# Mutations in a minibinder designed against a DUF4864 domain-containing protein

The target was a DUF4864 domain-containing protein from Alphaproteobacteria.

Target sequence: MLQKYMFILIAVCIASTAAGSDLSRTAPHPSLSPLDVVKIVMNALQKNDEPSKNRGIAVTFNFASPANKNITGPIERFVNMVSGPVYGQMVDHLGVVYEKIKIKGDSASIDVIIKVVSGKFVGFRFLLTKQRDNEFDETWMTDSVTPIEVISS

Starting binder sequence: MKEIDYEKEVKEYGPGYLRFIAVLQAYLNGKISKEEFEKRVKNALDVTGVDEKKVKEFLKKYLN

Here is the predicted structure of the unmutated complex.
Amino acid sequence: MLQKYMFILIAVCIASTAAGSDLSRTAPHPSLSPLDVVKIVMNALQKNDEPSKNRGIAVTFNFASPANKNITGPIERFVNMVSGPVYGQMVDHLGVVYEKIKIKGDSASIDVIIKVVSGKFVGFRFLLTKQRDNEFDETWMTDSVTPIEVISS
Amino acid sequence: MKEIDYEKEVKEYGPGYLRFIAVLQAYLNGKISKEEFEKRVKNALDVTGVDEKKVKEFLKKYLN
Repeated sequence: MLQKYMFILIAVCIASTAAGSDLSRTAPHPSLSPLDVVKIVMNALQKNDEPSKNRGIAVTFNFASPANKNITGPIERFVNMVSGPVYGQMVDHLGVVYEKIKIKGDSASIDVIIKVVSGKFVGFRFLLTKQRDNEFDETWMTDSVTPIEVISS
Repeated sequence: MKEIDYEKEVKEYGPGYLRFIAVLQAYLNGKISKEEFEKRVKNALDVTGVDEKKVKEFLKKYLN
């Protein structure tokens, strides 16, 4: 019997060559990868007051998972927390380096290294979960952002 | 049915535990099977690097 491999290969260039993630989004969407979410948040925080005061923090809160919002909300409380001495270092930052994202099932983790307005470098770990069975089903959202030690050399 | 106080547990263990709390709550509410619960916990451990022994001790507070 002959093998019939050959013509299968054409059938499926359906591949998720999602041409360019839409990083202009400011709310969760199924087309956004977990890395896209972190980039949106970090870009928004870099220009925190454009076009309006604390818009970057507001975008960050839009991507906070329901479980996260339950702990850190409402938005006014979240603004106070992010404006504090630890997380305020992300506001108006001078740049970010994204380390390799780890994804397994509905869980993702990525460390970012940012240059703070003072010129020093600080690190943060983003933990994200793909939402299931809630109003954000099939979207990646942030569960936590925690400071990490940066080993500079 | 056991309701987990998310804010209390996050305050005690840190915000990195939020995923484990949520998966545990889903399991206790009967939304996911034991097999799915174990898989989600393992995947979160592999990704986050949180101390597996401490996570298992946390989970045991609510199991059985």

Nothing was measured in the laboratory: all structures and effects on binding are computed predictions.

(1) The first design combined P15M+V47Y. Binder P15, in helix 2, rested against target T146, while V47, in helix 3, lay across the target's strand residues K102, I103, K104, S107, A108 and S109. The pair underperformed the starting design in silico. No reliable binding pose emerged. Tyrosine may have been too large for the valine's site, but its effect could not be separated from that of the methionine.

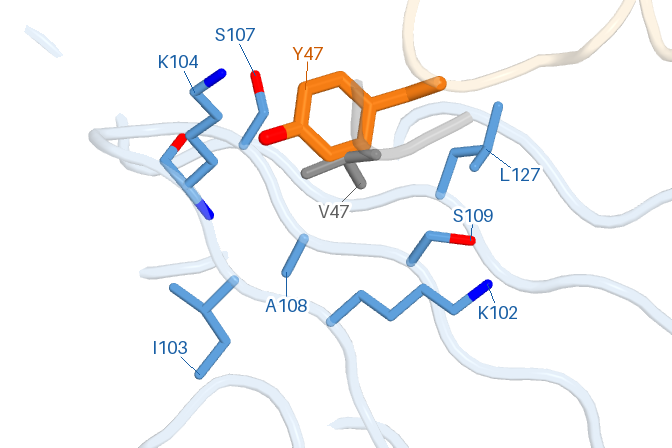
V47Y is shown near target K102 to K104 and S107 to S109, with the old side chain in gray, the new one in orange and target residues in blue. Throughout, dashed lines are the polar contacts of just the one model drawn; the text follows the consensus of the predictions, so the two can differ.

(2) L18H replaced a leucine in binder helix 2 that nestled among target A67, N68, I71 and D143. This design underperformed in silico, and the complex could not be modelled with confidence. The flat, polar histidine ring was probably a poor substitute for leucine against the nonpolar side chains of A67 and I71.

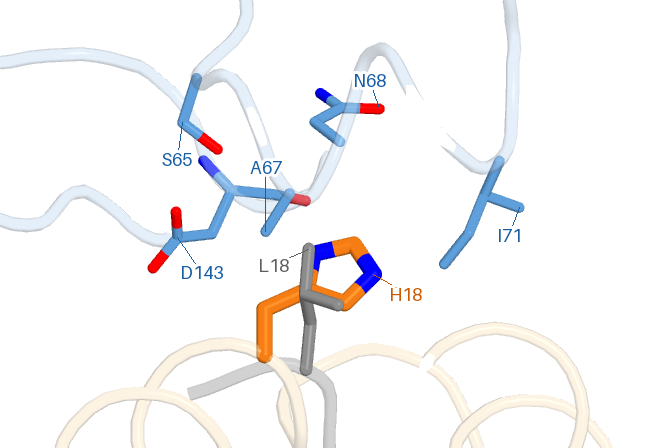
L18H is shown with target S65, A67, N68, I71 and D143.

(3) P15L changed only the binder proline that touched target T146. In silico, it underperformed the starting design, which remained the running best. Its position on the target was uncertain. Since leucine is also nonpolar, proline's compact shape or its restraint of the backbone may have been what mattered.

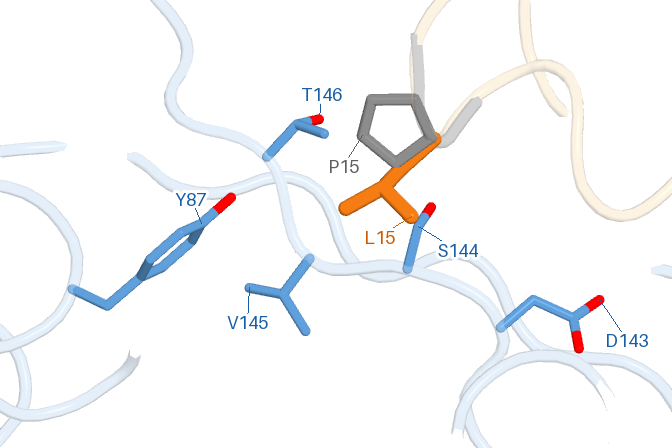
P15L, laid onto the earlier design's pose, is shown with target Y87 and D143 to T146.

(4) G16N added a side chain in binder helix 2, where glycine had only grazed target L127 and S144. The design outperformed the start in silico and became the running best. N16 packed against L127 and formed hydrogen bonds with S144 and T146. The gain plausibly came from filling unused space with an amide, a natural partner for serine and threonine.

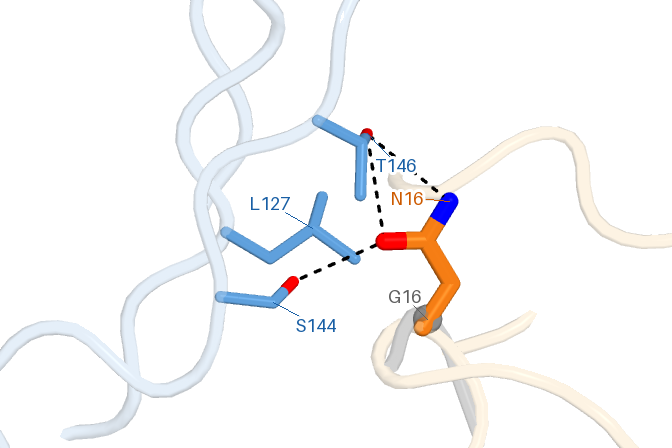
G16N is shown with target L127, S144 and T146.

(5) R19H altered an arginine in binder helix 2 that, in the running best, hydrogen-bonded to target S107 and leaned on T129. The two designs performed about equally in silico, and the mutation was not kept. H19 retained the T129 contact without the hydrogen bond, and binder Y6 lost touch with target I71. Arginine's reach and charge therefore seemed dispensable here.

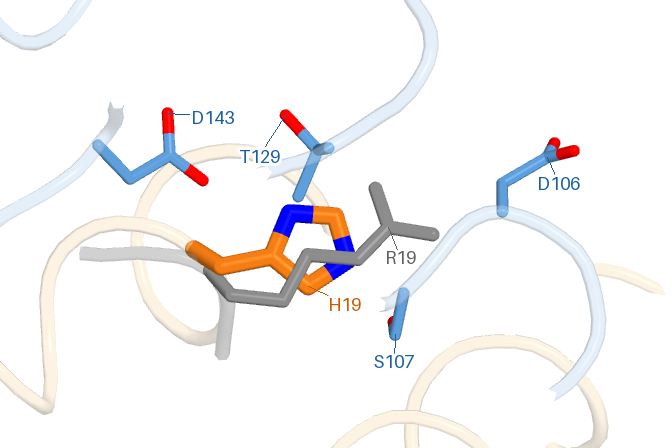
R19H is shown with target D106, S107, T129 and D143.

(6) P15Q+N43R changed the binder proline beside target T146 together with an asparagine in helix 3 that lay against target K104. The combination underperformed the running best by a wide margin in silico. It yielded no dependable pose. Arginine would bring a positive charge close to the lysine, but replacing P15 had already proved costly on its own, so either mutation could have been responsible.

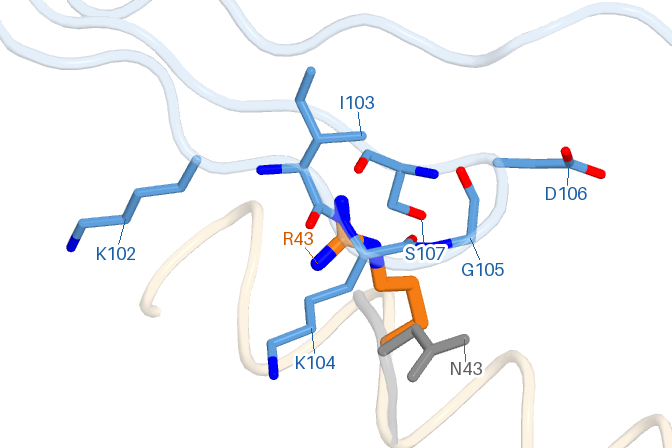
N43R, laid onto the earlier design's pose, is shown with target K102 to S107.

(7) A44T enlarged an alanine in binder helix 3 that made only slight contact with target S107. In silico, the design underperformed the running best. T44 gained a hydrogen bond to S107, while the contact between binder Y6 and target I71 disappeared. The new bond evidently did not compensate for some other cost, perhaps limited room or threonine's weaker preference for helices.

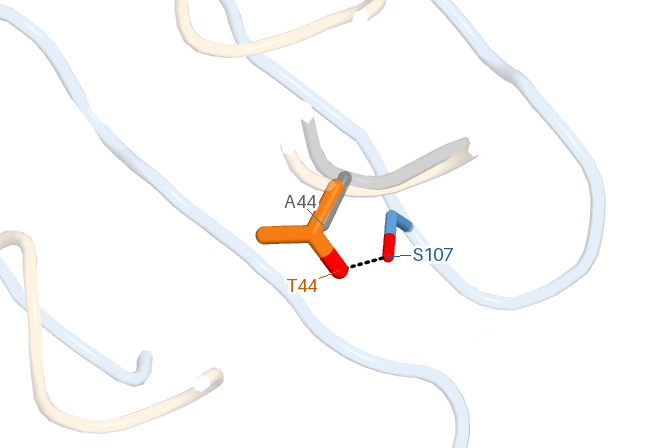
A44T is shown with target S107.

(8) L18I+N43E exchanged the binder leucine among target A67, N68, I71 and D143 for its isomer, and made the binder residue beside target K104 acidic. This design underperformed heavily in silico. No trustworthy complex was obtained, although glutamate might have been expected to pair with the lysine. Isoleucine branches closer to the backbone than leucine and may have fitted badly, but neither mutation was tested alone.

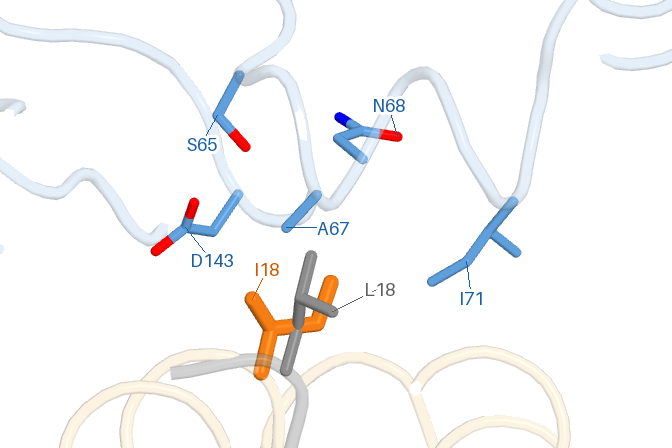
L18I is shown with target S65, A67, N68, I71 and D143.

(9) A44Y placed an aromatic ring where the binder's alanine had brushed target S107. The result underperformed the running best severely in silico, and its binding mode was unresolved. Together with the smaller setback from threonine, this suggested that position 44 had little space, with the penalty growing as the side chain grew.

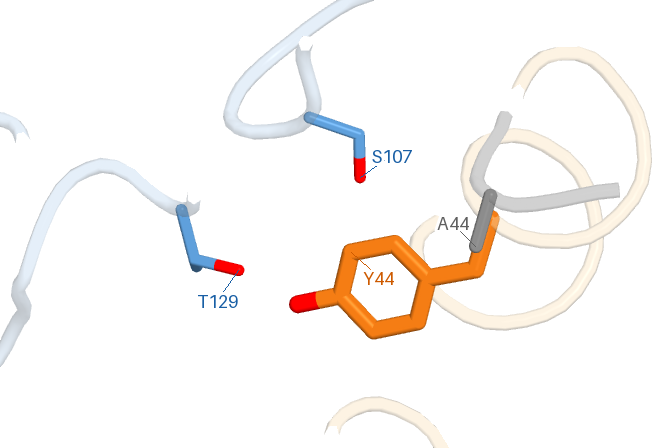
A44Y is shown with target S107 and T129.

(10) N16P replaced the binder asparagine that packed against target L127 and hydrogen-bonded to S144 and T146. Proline underperformed asparagine in silico. It still touched L127 and T146, but both hydrogen bonds were gone. This supported the inference that N16 contributed through its polar amide as well as by filling space, although a proline directly after P15 might also have strained the backbone.

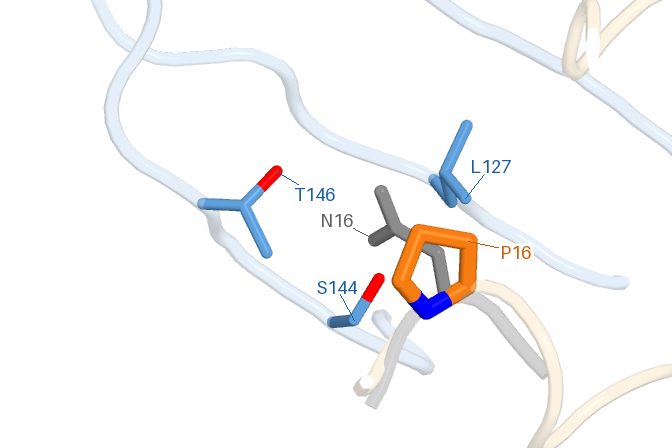
N16P is shown with target L127, S144 and T146.

(11) E7T shortened and neutralized a glutamate in binder helix 1 that formed a salt bridge with target R77. The design underperformed in silico, leaving G16N as the only mutation retained so far. T7 merely skimmed target I71. Farther away, binder V47 lost its contacts with target K102 and I103 and its backbone hydrogen bond to S109. The salt bridge may thus have helped to hold the whole binder in position.

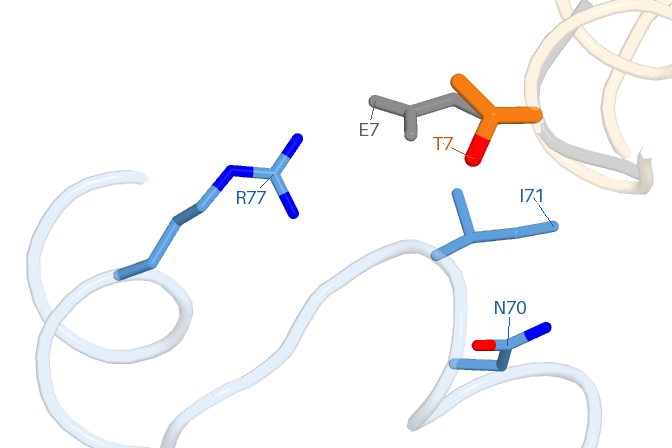
E7T is shown with target N70, I71 and R77.

(12) T48A trimmed a threonine that sat against target L127 from the loop after binder helix 3. In silico, this design outperformed the running best by a large margin and took its place. A48 kept the L127 contact and gained a backbone hydrogen bond to target R125, although binder Y6 parted from target I71 and binder V47 from target I103. The smaller side chain probably let the loop settle closer to the target's strands, while removing a hydroxyl from beside a nonpolar leucine.

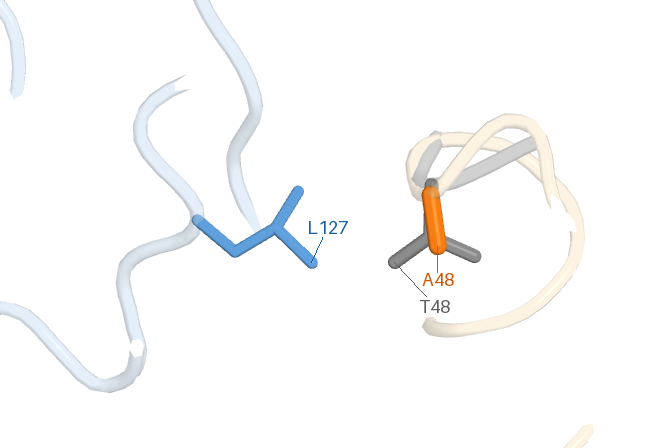
T48A is shown with target L127.

(13) L18W, made on the design carrying G16N+T48A, put the largest side chain in place of the binder leucine that contacted target A67, N68, I71 and D143. It greatly underperformed in silico. The model found no convincing placement for the binder. Tryptophan is largely nonpolar, so the site appeared to require a particular size and shape as well as hydrophobicity.

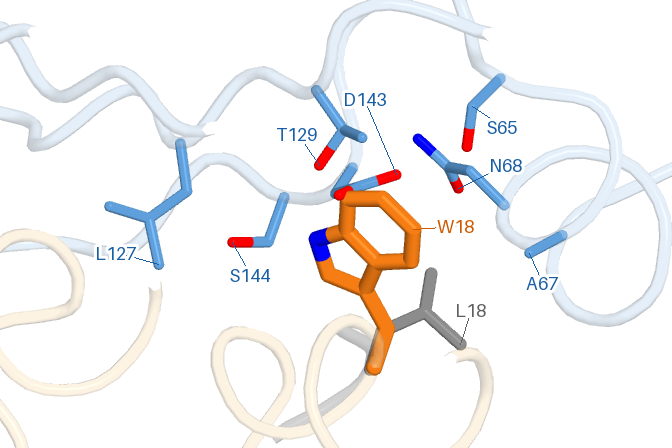
L18W, laid onto the earlier design's pose, is shown with target S65, A67, N68, L127, T129, D143 and S144.

(14) N43Y changed only the binder asparagine next to target K104. The running best far outperformed this design in silico. No well-defined pose was predicted. Aromatic rings can pack favorably along lysine, but here the ring may have crowded the target's surface. The result showed that a mutation at position 43 could by itself disrupt the predicted complex.

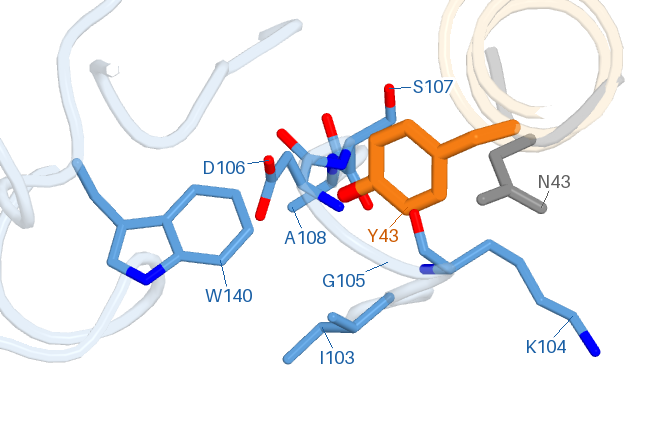
N43Y, laid onto the earlier design's pose, is shown with target I103 to A108 and W140.

(15) L18D introduced a carboxylate at the binder position surrounded by target A67, N68, I71 and D143. In silico, it underperformed drastically, with no credible arrangement of the two chains. Aspartate would give up nonpolar packing and bring a negative charge near D143. Along with the histidine and tryptophan results, this pointed to a site matched closely to leucine.

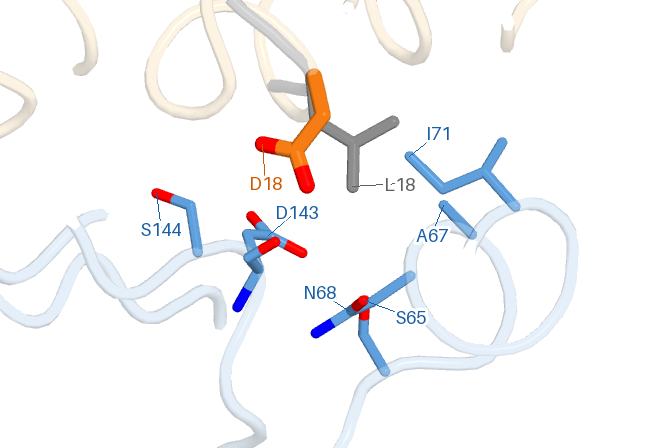
L18D, laid onto the earlier design's pose, is shown with target S65, A67, N68, I71, D143 and S144.

(16) N43L+A48I replaced the binder asparagine against target K104 and the binder alanine that touched L127 and hydrogen-bonded through its backbone to R125. The pair underperformed the running best by a long way in silico. L43 and I48 still contacted K104 and L127, respectively, but the R125 bond vanished, and binder V47 lost its K102 contact and its backbone bond to S109. Like threonine, the branched isoleucine may have held the loop away from the target, though N43L could also have contributed.

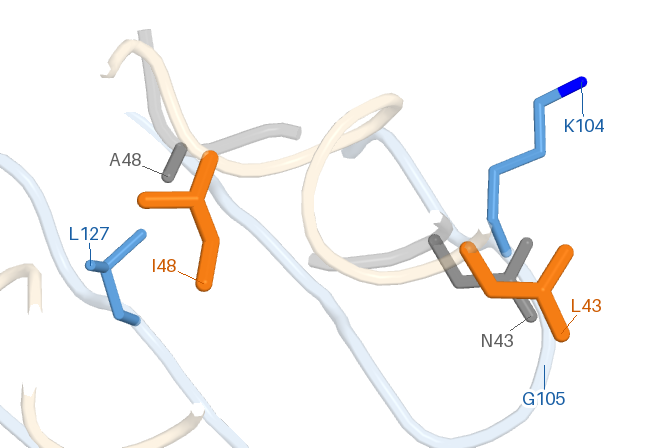
N43L+A48I is shown with target K104, G105 and L127.

(17) R19P+L59I changed the binder arginine resting on target T129 and a leucine in helix 4 that had no persistent target contact. This design outperformed the running best in silico, and both mutations were kept. P19 packed against target D143, while I59 stayed clear of the target. Binder Y6 gained contact with target N70, and binder N16 now packed against T146. Conversely, binder L18 left target N68, binder V47 left target K104, and binder K42 came near that similarly charged lysine. The compact proline may have allowed helix 2 to seat differently, but these mixed changes did not clearly explain the gain, and neither mutation could be credited alone.

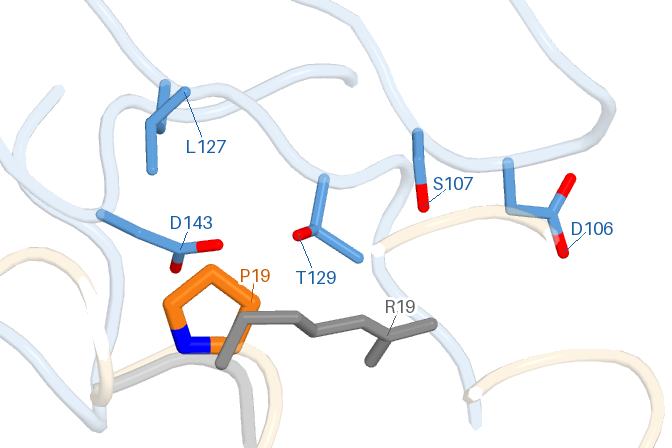
R19P is shown with target D106, S107, L127, T129 and D143.

The best design overall carried G16N+R19P+T48A+L59I. It far outperformed the starting design in silico, and its interface was predicted with confidence.

Final binder sequence: MKEIDYEKEVKEYGPNYLPFIAVLQAYLNGKISKEEFEKRVKNALDVAGVDEKKVKEFIKKYLN

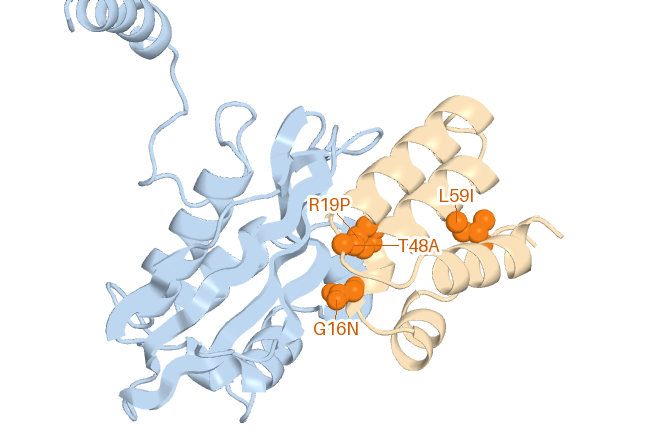
The final complex is shown with the target in pale blue, the binder in pale orange and the side chains that differ from the start as orange spheres.

Against the target's helical region, the predictions favored leucine at binder position 18, packed on A67, I71 and D143, and glutamate at position 7, paired with R77. Binder Y6 and V10 added packing on target A67, N70 and I71, but were never varied. Near target S144 and T146, the preferred binder residues were proline at 15 and a hydrogen-bonding asparagine at 16. Position 19 did not appear to need a positive charge: histidine was tolerated, and proline was favored in combination with L59I.

Along the target's strands, the predictions favored small side chains and a close approach of the backbone. In the final model, binder A44 and V47 formed backbone hydrogen bonds to target S107 and S109, respectively, and binder A48 lay against target L127. Asparagine remained the preferred binder residue at 43, beside target K104, although only tyrosine was tested there in isolation. The changes to avoid, according to these predictions, were added bulk at binder positions 43, 44 and 48, polar or oversized residues at 18, replacement of P15, and loss of the N16 hydrogen bonds or the E7 salt bridge.